# Shaping a nanobody to an archaeal MGMT family protein

An arginine stood out from a helix of the target, an archaeal MGMT family protein, offering a binder both a positive charge and a long flank to lie against. Around it were nonpolar side chains, several lysines and the loop that ends the chain.

Target sequence: MENLALDLCSNFQRKVLEVVCRIPAGFVSTYACIAKKLSTSPRSIGRALATNPFPIIVPCHRIVKSDGSLGGYQGSAWMKKRLLESEGIKFDENDKILKRFIIGGLK

Starting nanobody sequence: EVQLVESGGGVVQPGGSLRLSCVASRIDISSIAMAWYRQTPGNQRDWLATINSFGYRGYADSVKGRFTVSRDNAKNTVYLQMNSLRPEDTALYYCRDFWYGYWGQGTLVTVSS

Computed backbone of the complex, before any changes:
């Protein structure tokens, strides 16, 4: 990550992106999980991800809502879904990500 | 302080097997995703495998079918079973927890013919 232009990021955004980078292809985490980790709100996580200057390299498409729905993405919701599908993520009949793909935090 | 201690590395012939262990302390890993990475000189650490708190496992294409990640929550330990080892698997192997993101010192695996 040293070759990324991280000076384009606030300290808070940098912390968010660092956690996001731990999520491997084929898994997702949630805005709520990261918000709990960083002692902030899911909305603040969403804003930090919406302005991520390095999409794909920093995999913000791997962050979803706690109910398994996609939430926002810089490109579009359908692009986010396609990226996740290409990584092996599966959706149920209600277009929600199956629980087994989710990485949570403590408790 | 969270500590992760990898062990089980060594020298093995091509086609051989090794089982790596990662013992965690000061964190209960039962609710946390755990991952294995490896690093060769001059390169970044490469993700190999993750096991989440539900027991679902994911693997990098380079190790799929040869490596298996598992966990024993009673021992606060995660394992990497490595089969059909090849010279290109020679590396320093690390475990990492998702929540704190700590690294251990690693365990060296050498596959030589």
């Amino acid at each position: 990550m040293e070759n990324l232009a991280l000076d384009l990021c606030s300290n808070f955004q940098r912390k968010v992106l660092e956690v996001v980078c731990r999520i491997p292809a084929g898994f997702v985490s949630t805005y709520a999980c990261i918000a709990k980790k960083l002692s902030t709100s899911p909305r603040s996580i969403g804003r930090a991800l919406a302005t991520n200057p390095f999409p794909i390299i920093v995999p913000c498409h791997r962050i979803v809502k706690s109910d398994g729905s996609l939430g926002g993405y810089q490109g579009s919701a359908w692009m986010k879904k396609r990226l996740l599908e290409s990584e092996g993520i599966k959706f149920d009949e209600n277009d929600k990500i199956l629980k087994r793909f989710i990485i949570g935090g403590l408790k | 302080e969270v500590q992760l201690v990898e062990s089980g590395g060594g020298v093995v012939q091509p086609g051989g097997s090794l089982r790596l262990s990662c013992v965690a302390s000061r964190i209960d890993i039962s609710s946390i995703a755990m991952a294995w990475y490896r690093q060769t000189p001059g390169n970044q650490r490469d993700w190999l495998a993750t096991i989440n708190s539900f027991g679902y496992r994911g693997y990098a294409d380079s190790v799929k079918g040869r490596f298996t990640v598992s966990r024993d929550n009673a021992k606060n330990t995660v394992y990497l079973q490595m089969n059909s080892l090849r010279p290109e698997d020679t590396a320093l192997y690390y475990c990492r927890d998702f929540w704190y993101g700590y690294w251990g010192q690693g365990t060296l695996v050498t596959v030589s013919s």

All structures and binding outcomes here were predicted from computer models of the complex, and none was measured. Residues are numbered sequentially along each chain, without an antibody numbering scheme.

In the starting design, which served as the first lead, CDR3 covered that arginine, target Arg22, and reached target Lys36 and Lys37. CDR2 lay against target Phe27, CDR1 met the terminal loop, and framework Trp47 rested on target Pro24.

## I32E, F54Y, F98W and G101D

This mutant was predicted to bind more tightly and became the current lead. In CDR3, Trp98 kept the phenylalanine's contacts with target Val19, Arg22, Ile23 and Ile103 and extended to Cys33, Ile34 and Lys37. Binder Asp101 formed salt bridges with target Arg22 and Lys37, where glycine had only grazed the arginine. In CDR2, Tyr54 settled against target Lys99, Arg100 and Gly105, while in CDR1, Glu32 gave up the isoleucine's contact with target Leu106. Broader packing and complementary charge probably helped, though this mutant could not separate them.

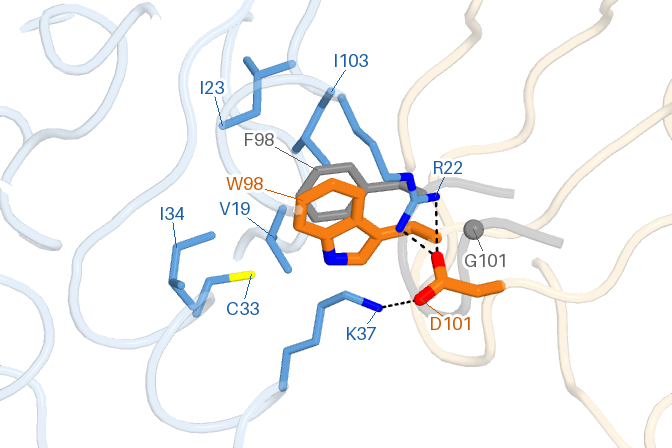
F98W and G101D near target Val19, Arg22, Cys33, Lys37 and Ile103, with old side chains gray, new ones orange and target residues blue. Only one of the repeated predictions is pictured each time, with dashes for its possible hydrogen bonds; the description keeps to bonds found in a majority of the models.

## S31H and D101W

The pair was predicted to be very harmful. Binder His31 gained packing against target Lys107, but Trp101 merely leaned on target Arg22, and the aspartate's salt bridges to Arg22 and Lys37 vanished. Losing that negative charge was the likelier cause.

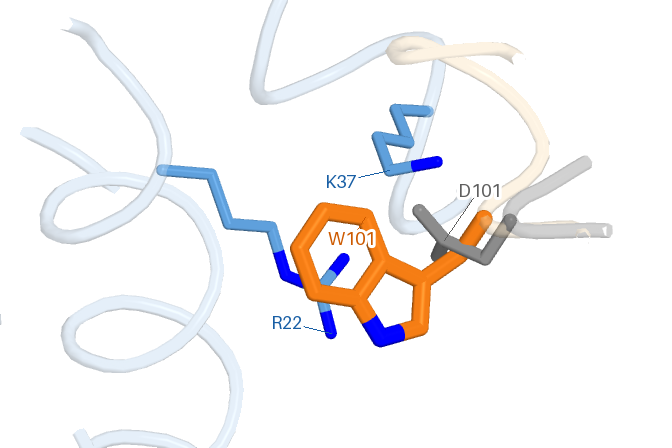
D101W beside target Arg22 and Lys37.

## T50F, S53N, R96I and D101F

Much weaker binding was predicted, and the nanobody could not be placed reliably. The mutant removed the binder's Asp101 again and put a bulky ring where Thr50 had fitted against target Phe27. Either could have disrupted the interface.

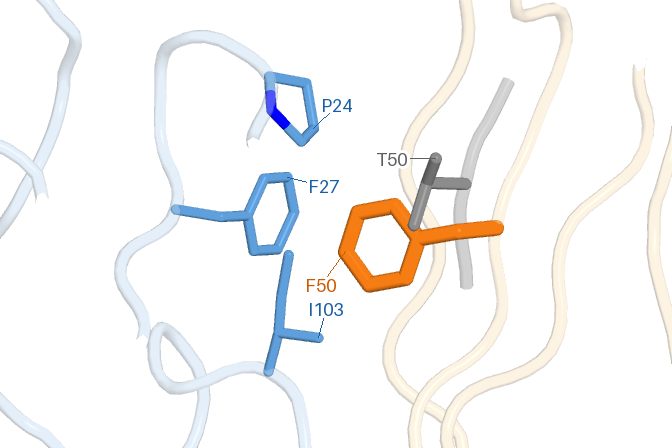
T50F with target Pro24, Phe27 and Ile103.

## R96Q

R96Q was predicted to be helpful and joined the current lead. Binder Arg96 had pressed against target Arg22, bringing like charges together. The neutral glutamine hardly reached it, presumably relieving the repulsion. Elsewhere, binder Glu32 paired with target Lys107, Ser53 met target Leu106, and Trp98 hydrogen-bonded to the backbone of target Arg22, although Asp101 lost its bridge to target Lys37.

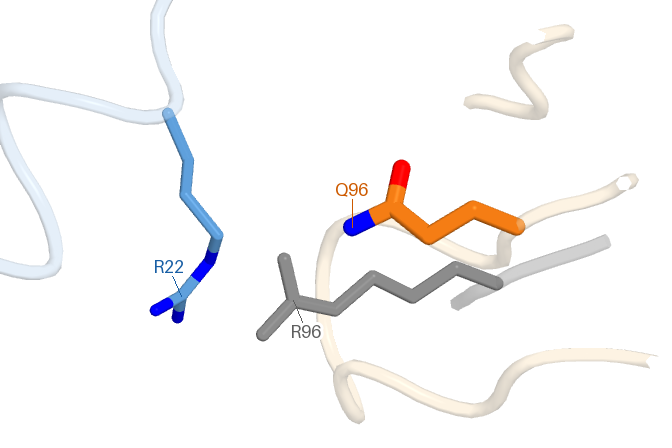
R96Q next to target Arg22.

## A33L, N52Y, Q96M and D101N

These substitutions were predicted to weaken binding greatly, and the model offered no dependable arrangement. Binder Ala33 had sat against target Ile103, and Asn52 had hydrogen-bonded to the backbone of target Arg100 and Ile102. Enlarging both may have crowded a close fit, while D101N also removed the charge facing target Arg22.

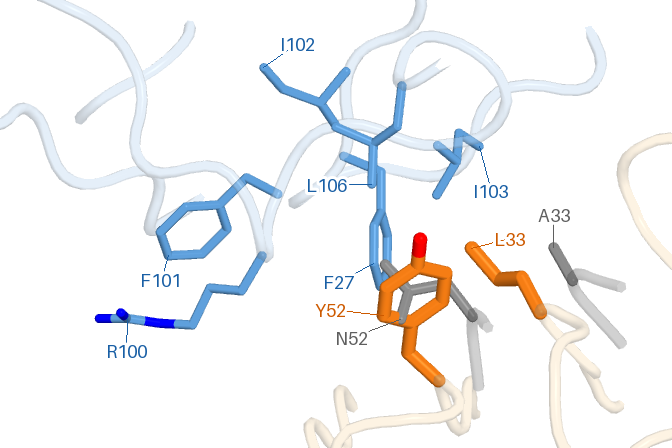
N52Y and A33L among target Phe27, Arg100, Ile102 and Ile103.

## W98F

Restoring phenylalanine was predicted to be very harmful. The smaller ring kept target Arg22 and Ile103 and picked up Ile23, but lost Val19, Cys33 and Gly104. It also lacked the indole NH that could donate a hydrogen bond to the Arg22 backbone. Made alone, this substitution supported tryptophan at binder position 98, probably for both its reach and its donor group.

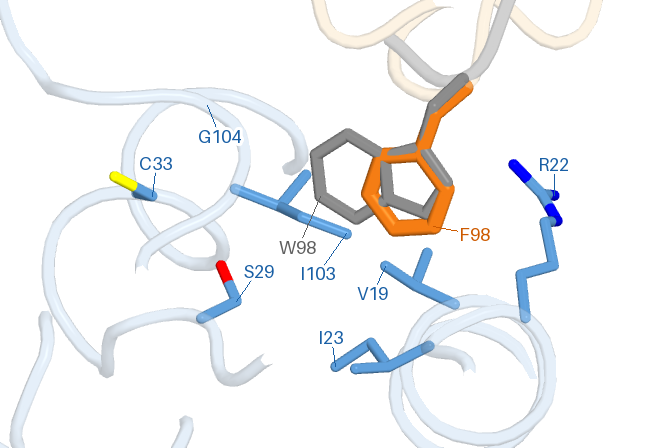
W98F with target Val19, Arg22, Ile23, Cys33 and Ile103.

## T50G and Y54R

The mutant was predicted to bind far more weakly, and its position on the target was uncertain. Glycine removed the binder side chain that had touched target Phe27. Arginine replaced a ring lying along target Lys99, Arg100 and Leu106, where another positive charge was plausibly unwelcome.

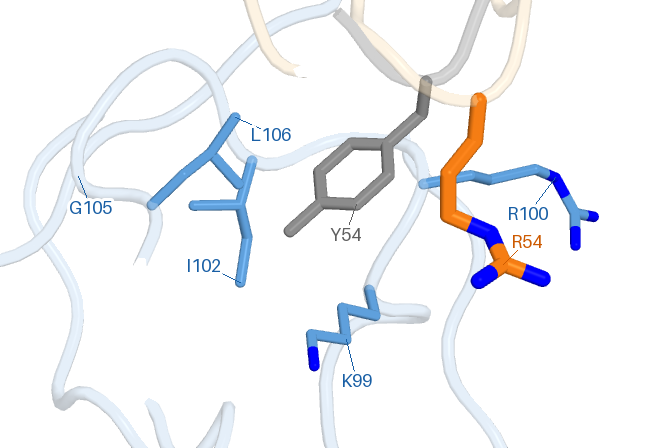
Y54R near target Lys99, Arg100 and Leu106.

## E32Y, S53T, Y54E and W98F

Together these were predicted to do considerable harm. Binder Glu54 gained a salt bridge with target Lys99 but surrendered the tyrosine's packing. Tyr32 and Thr53 made no lasting contacts, losing target Lys107 and Leu106 respectively, and Phe98 again missed target Val19 and Cys33. Since W98F alone had been so unfavorable, the other substitutions could not be judged individually.

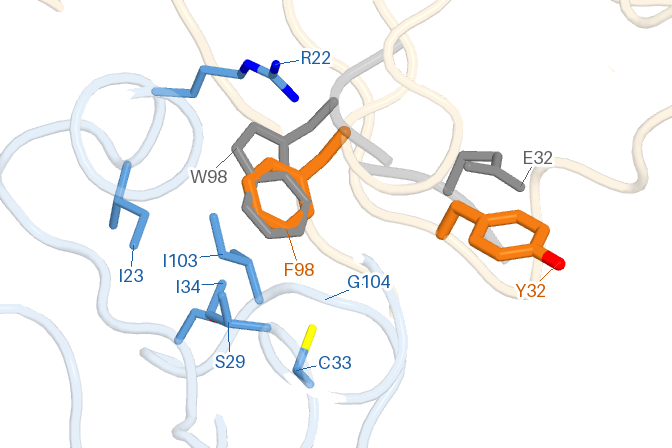
W98F and E32Y, shown with target Arg22, Ile23, Cys33 and Ile103.

## S31Y

Weaker binding was predicted for S31Y. The binder's CDR1 serine had only brushed target Leu106 and Lys107, and tyrosine merely brushed Lys107. The ring added no packing, but the contacts did not explain the decline.

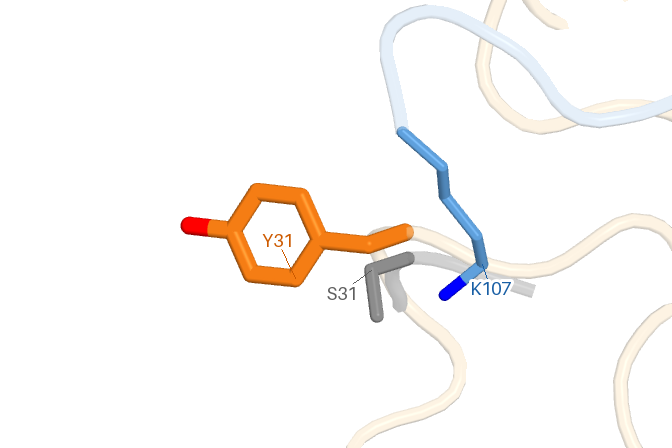
S31Y beside target Lys107.

## Y100R

This CDR3 substitution was predicted to be very harmful. Binder Tyr100 had made only glancing contact with target Lys37 and Lys107, and arginine held no steady contact at all. The bridge from binder Glu32 to target Lys107 disappeared, as did CDR2 packing on target Leu106. Repulsion from the nearby lysines may have unsettled this edge.

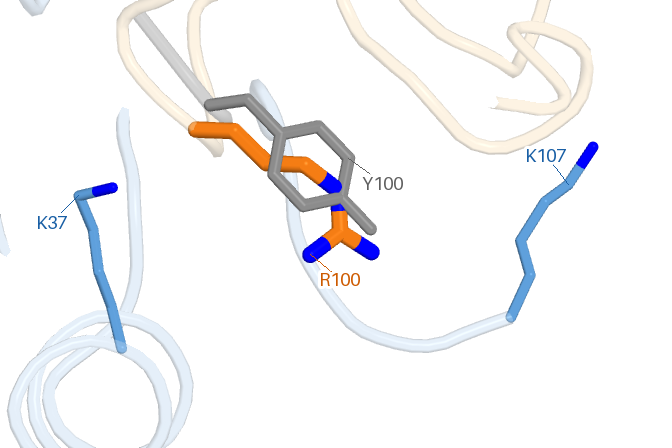
Y100R with target Lys37 and Lys107.

## R57Y

The R57Y mutant was predicted to bind much more weakly, although both side chains scarcely touched target Phe27. Binder Ser53 and Tyr54 lost target Leu106, and Trp98 lost its hydrogen bond to the target's Arg22 backbone. An indirect effect on CDR2 was possible, but the local contacts gave no explanation.

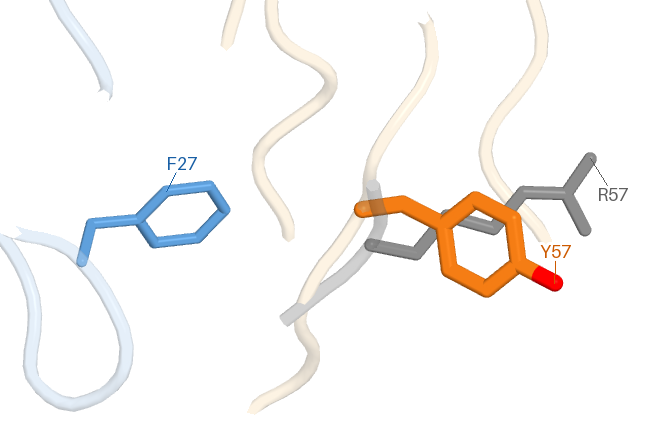
R57Y near target Phe27.

## Y56R

Y56R was predicted to be harmful. Binder Tyr56 had packed against target Phe27, Arg100 and Phe101. Arginine kept the phenylalanines and added a hydrogen bond to the backbone of target Gly26, but lost Arg100, and neighboring CDR2 residues let go of target Leu106. A neutral ring apparently suited this aromatic, positively charged patch better.

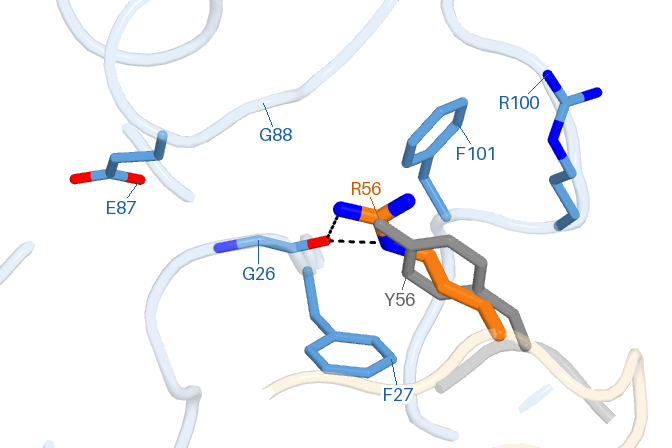
Y56R among target Gly26, Phe27, Arg100 and Phe101.

## S53D and G55D

Tighter binding was predicted for this pair, and both entered the current lead. Binder Ser53 had simply touched target Leu106, whereas Asp53 hydrogen-bonded to the backbone of target Gly104, Gly105 and Leu106. A carboxylate is well suited to accepting bonds from successive backbone NH groups. Binder Tyr54 also gained a hydrogen bond to the target's Gly105 backbone. Asp55, like the glycine before it, had no stable partner, so Asp53 seemed the main contributor, though neither was tried alone.

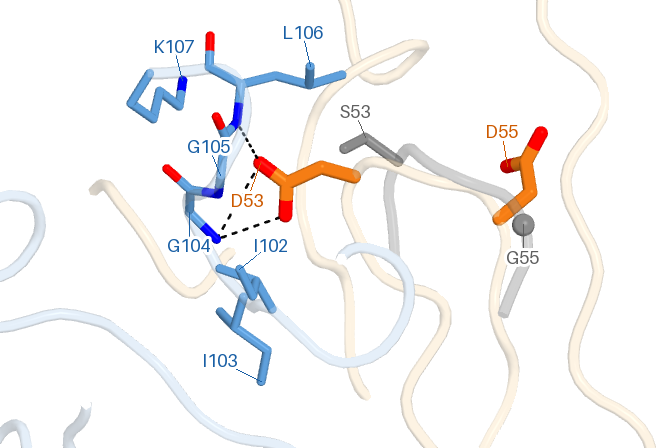
S53D and G55D with the target stretch from Ile102 to Lys107.

## E32N, N52T, D53F and Y56M

This combination was predicted to be very harmful and yielded no trustworthy complex. It replaced the binder's partner for target Lys107, the asparagine and aspartate that held the terminal loop's backbone, and the ring beside target Phe27. No single loss could be blamed.

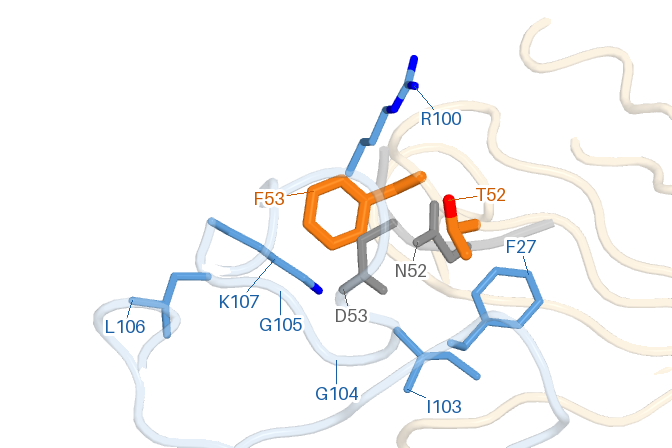
D53F and N52T near target Phe27, Arg100, Gly104, Gly105 and Leu106.

## S31A, T50S, D53K and Y100K

The mutant was predicted to bind far more weakly. Binder Ser50 still met target Phe27, and Ala31 and Lys100 stayed peripheral. Lys53, however, only skimmed target Gly105 and Leu106, without the aspartate's hydrogen bonds, and binder Glu32 lost target Lys107. Lysine cannot accept bonds from backbone NH groups, and the added positive charge probably compounded the loss.

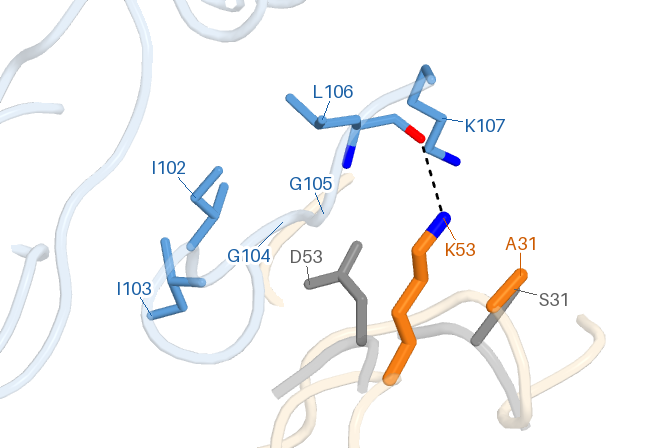
D53K and S31A with target Gly104, Gly105, Leu106 and Lys107.

## Y54S and Y56D

Replacing these tyrosines was predicted to be very harmful, leaving the binding geometry unresolved. Between them, the binder's rings had covered target Phe27, Lys99 through Ile102, Gly105 and Leu106. Short polar side chains probably could not span that surface, even with a complementary charge.

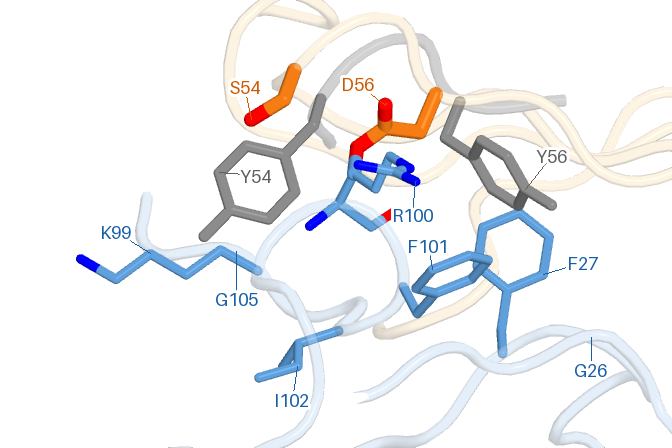
Y56D and Y54S near target Phe27, Lys99, Arg100 and Phe101.

## S31L, T50S, Y100R and D101E

Predicted binding was much weaker, again without a convincing placement. The mutant repeated Y100R, already unfavorable alone, and lengthened the binder acid that bridged target Arg22 and Lys37. Whether glutamate could have served there, or serine against target Phe27, remained open.

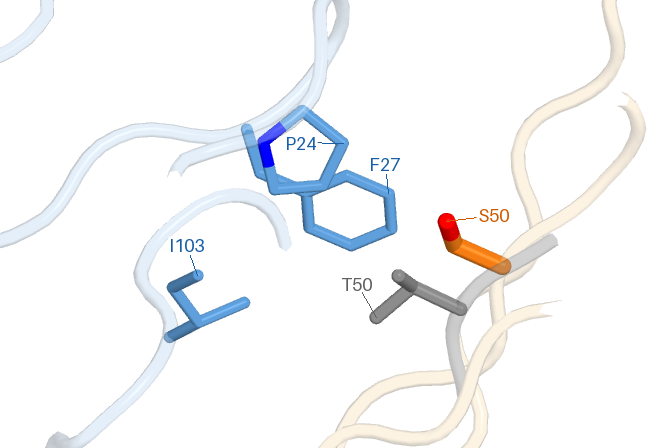
T50S with target Pro24, Phe27 and Ile103.

## The resulting design

The best design overall was the lead established by S53D and G55D, which also carried I32E, F54Y, R96Q, F98W and G101D. It was predicted to bind far more tightly than the starting nanobody, and its interface was modeled with confidence.

Final nanobody sequence: EVQLVESGGGVVQPGGSLRLSCVASRIDISSEAMAWYRQTPGNQRDWLATINDYDYRGYADSVKGRFTVSRDNAKNTVYLQMNSLRPEDTALYYCQDWWYDYWGQGTLVTVSS

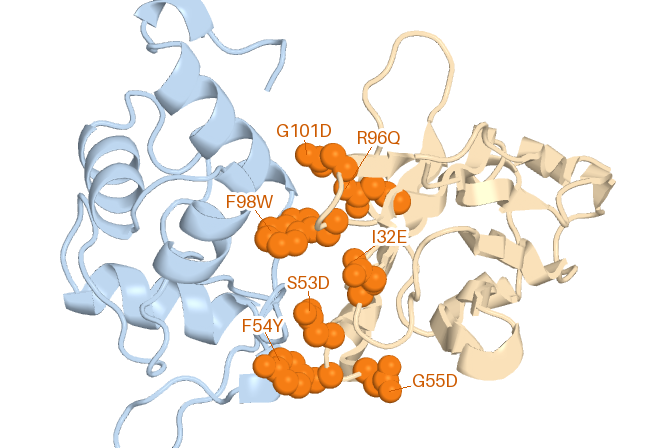
The final complex, with the target pale blue, the binder pale orange and side chains that differ from the start as orange spheres.

## What the target asked of a binder

In CDR3, the predictions favored tryptophan at position 98, spanning target Val19, Arg22, Cys33 and Ile103, and neutral glutamine over arginine at 96. The best design also had Asp101 pairing with target Arg22 and Lys37, and an unchanged Trp99 along target Lys36 and Lys37.

In CDR2, they favored Asn52 and Asp53 as hydrogen-bond partners for the terminal loop's backbone, with Tyr54 and Tyr56 covering the surface around target Arg100 and Phe27. Binder Glu32 paired with target Lys107, and the compact Ala33 and Thr50 met target Ile103 and Phe27. Apart from Tyr56, support for these choices came from combined substitutions.

The predictions disfavored new positive charge facing this basic site, particularly at binder positions 56 and 100, and a smaller ring at 98. They also disfavored tyrosine at 31 or 57, even though those positions hardly reached the target.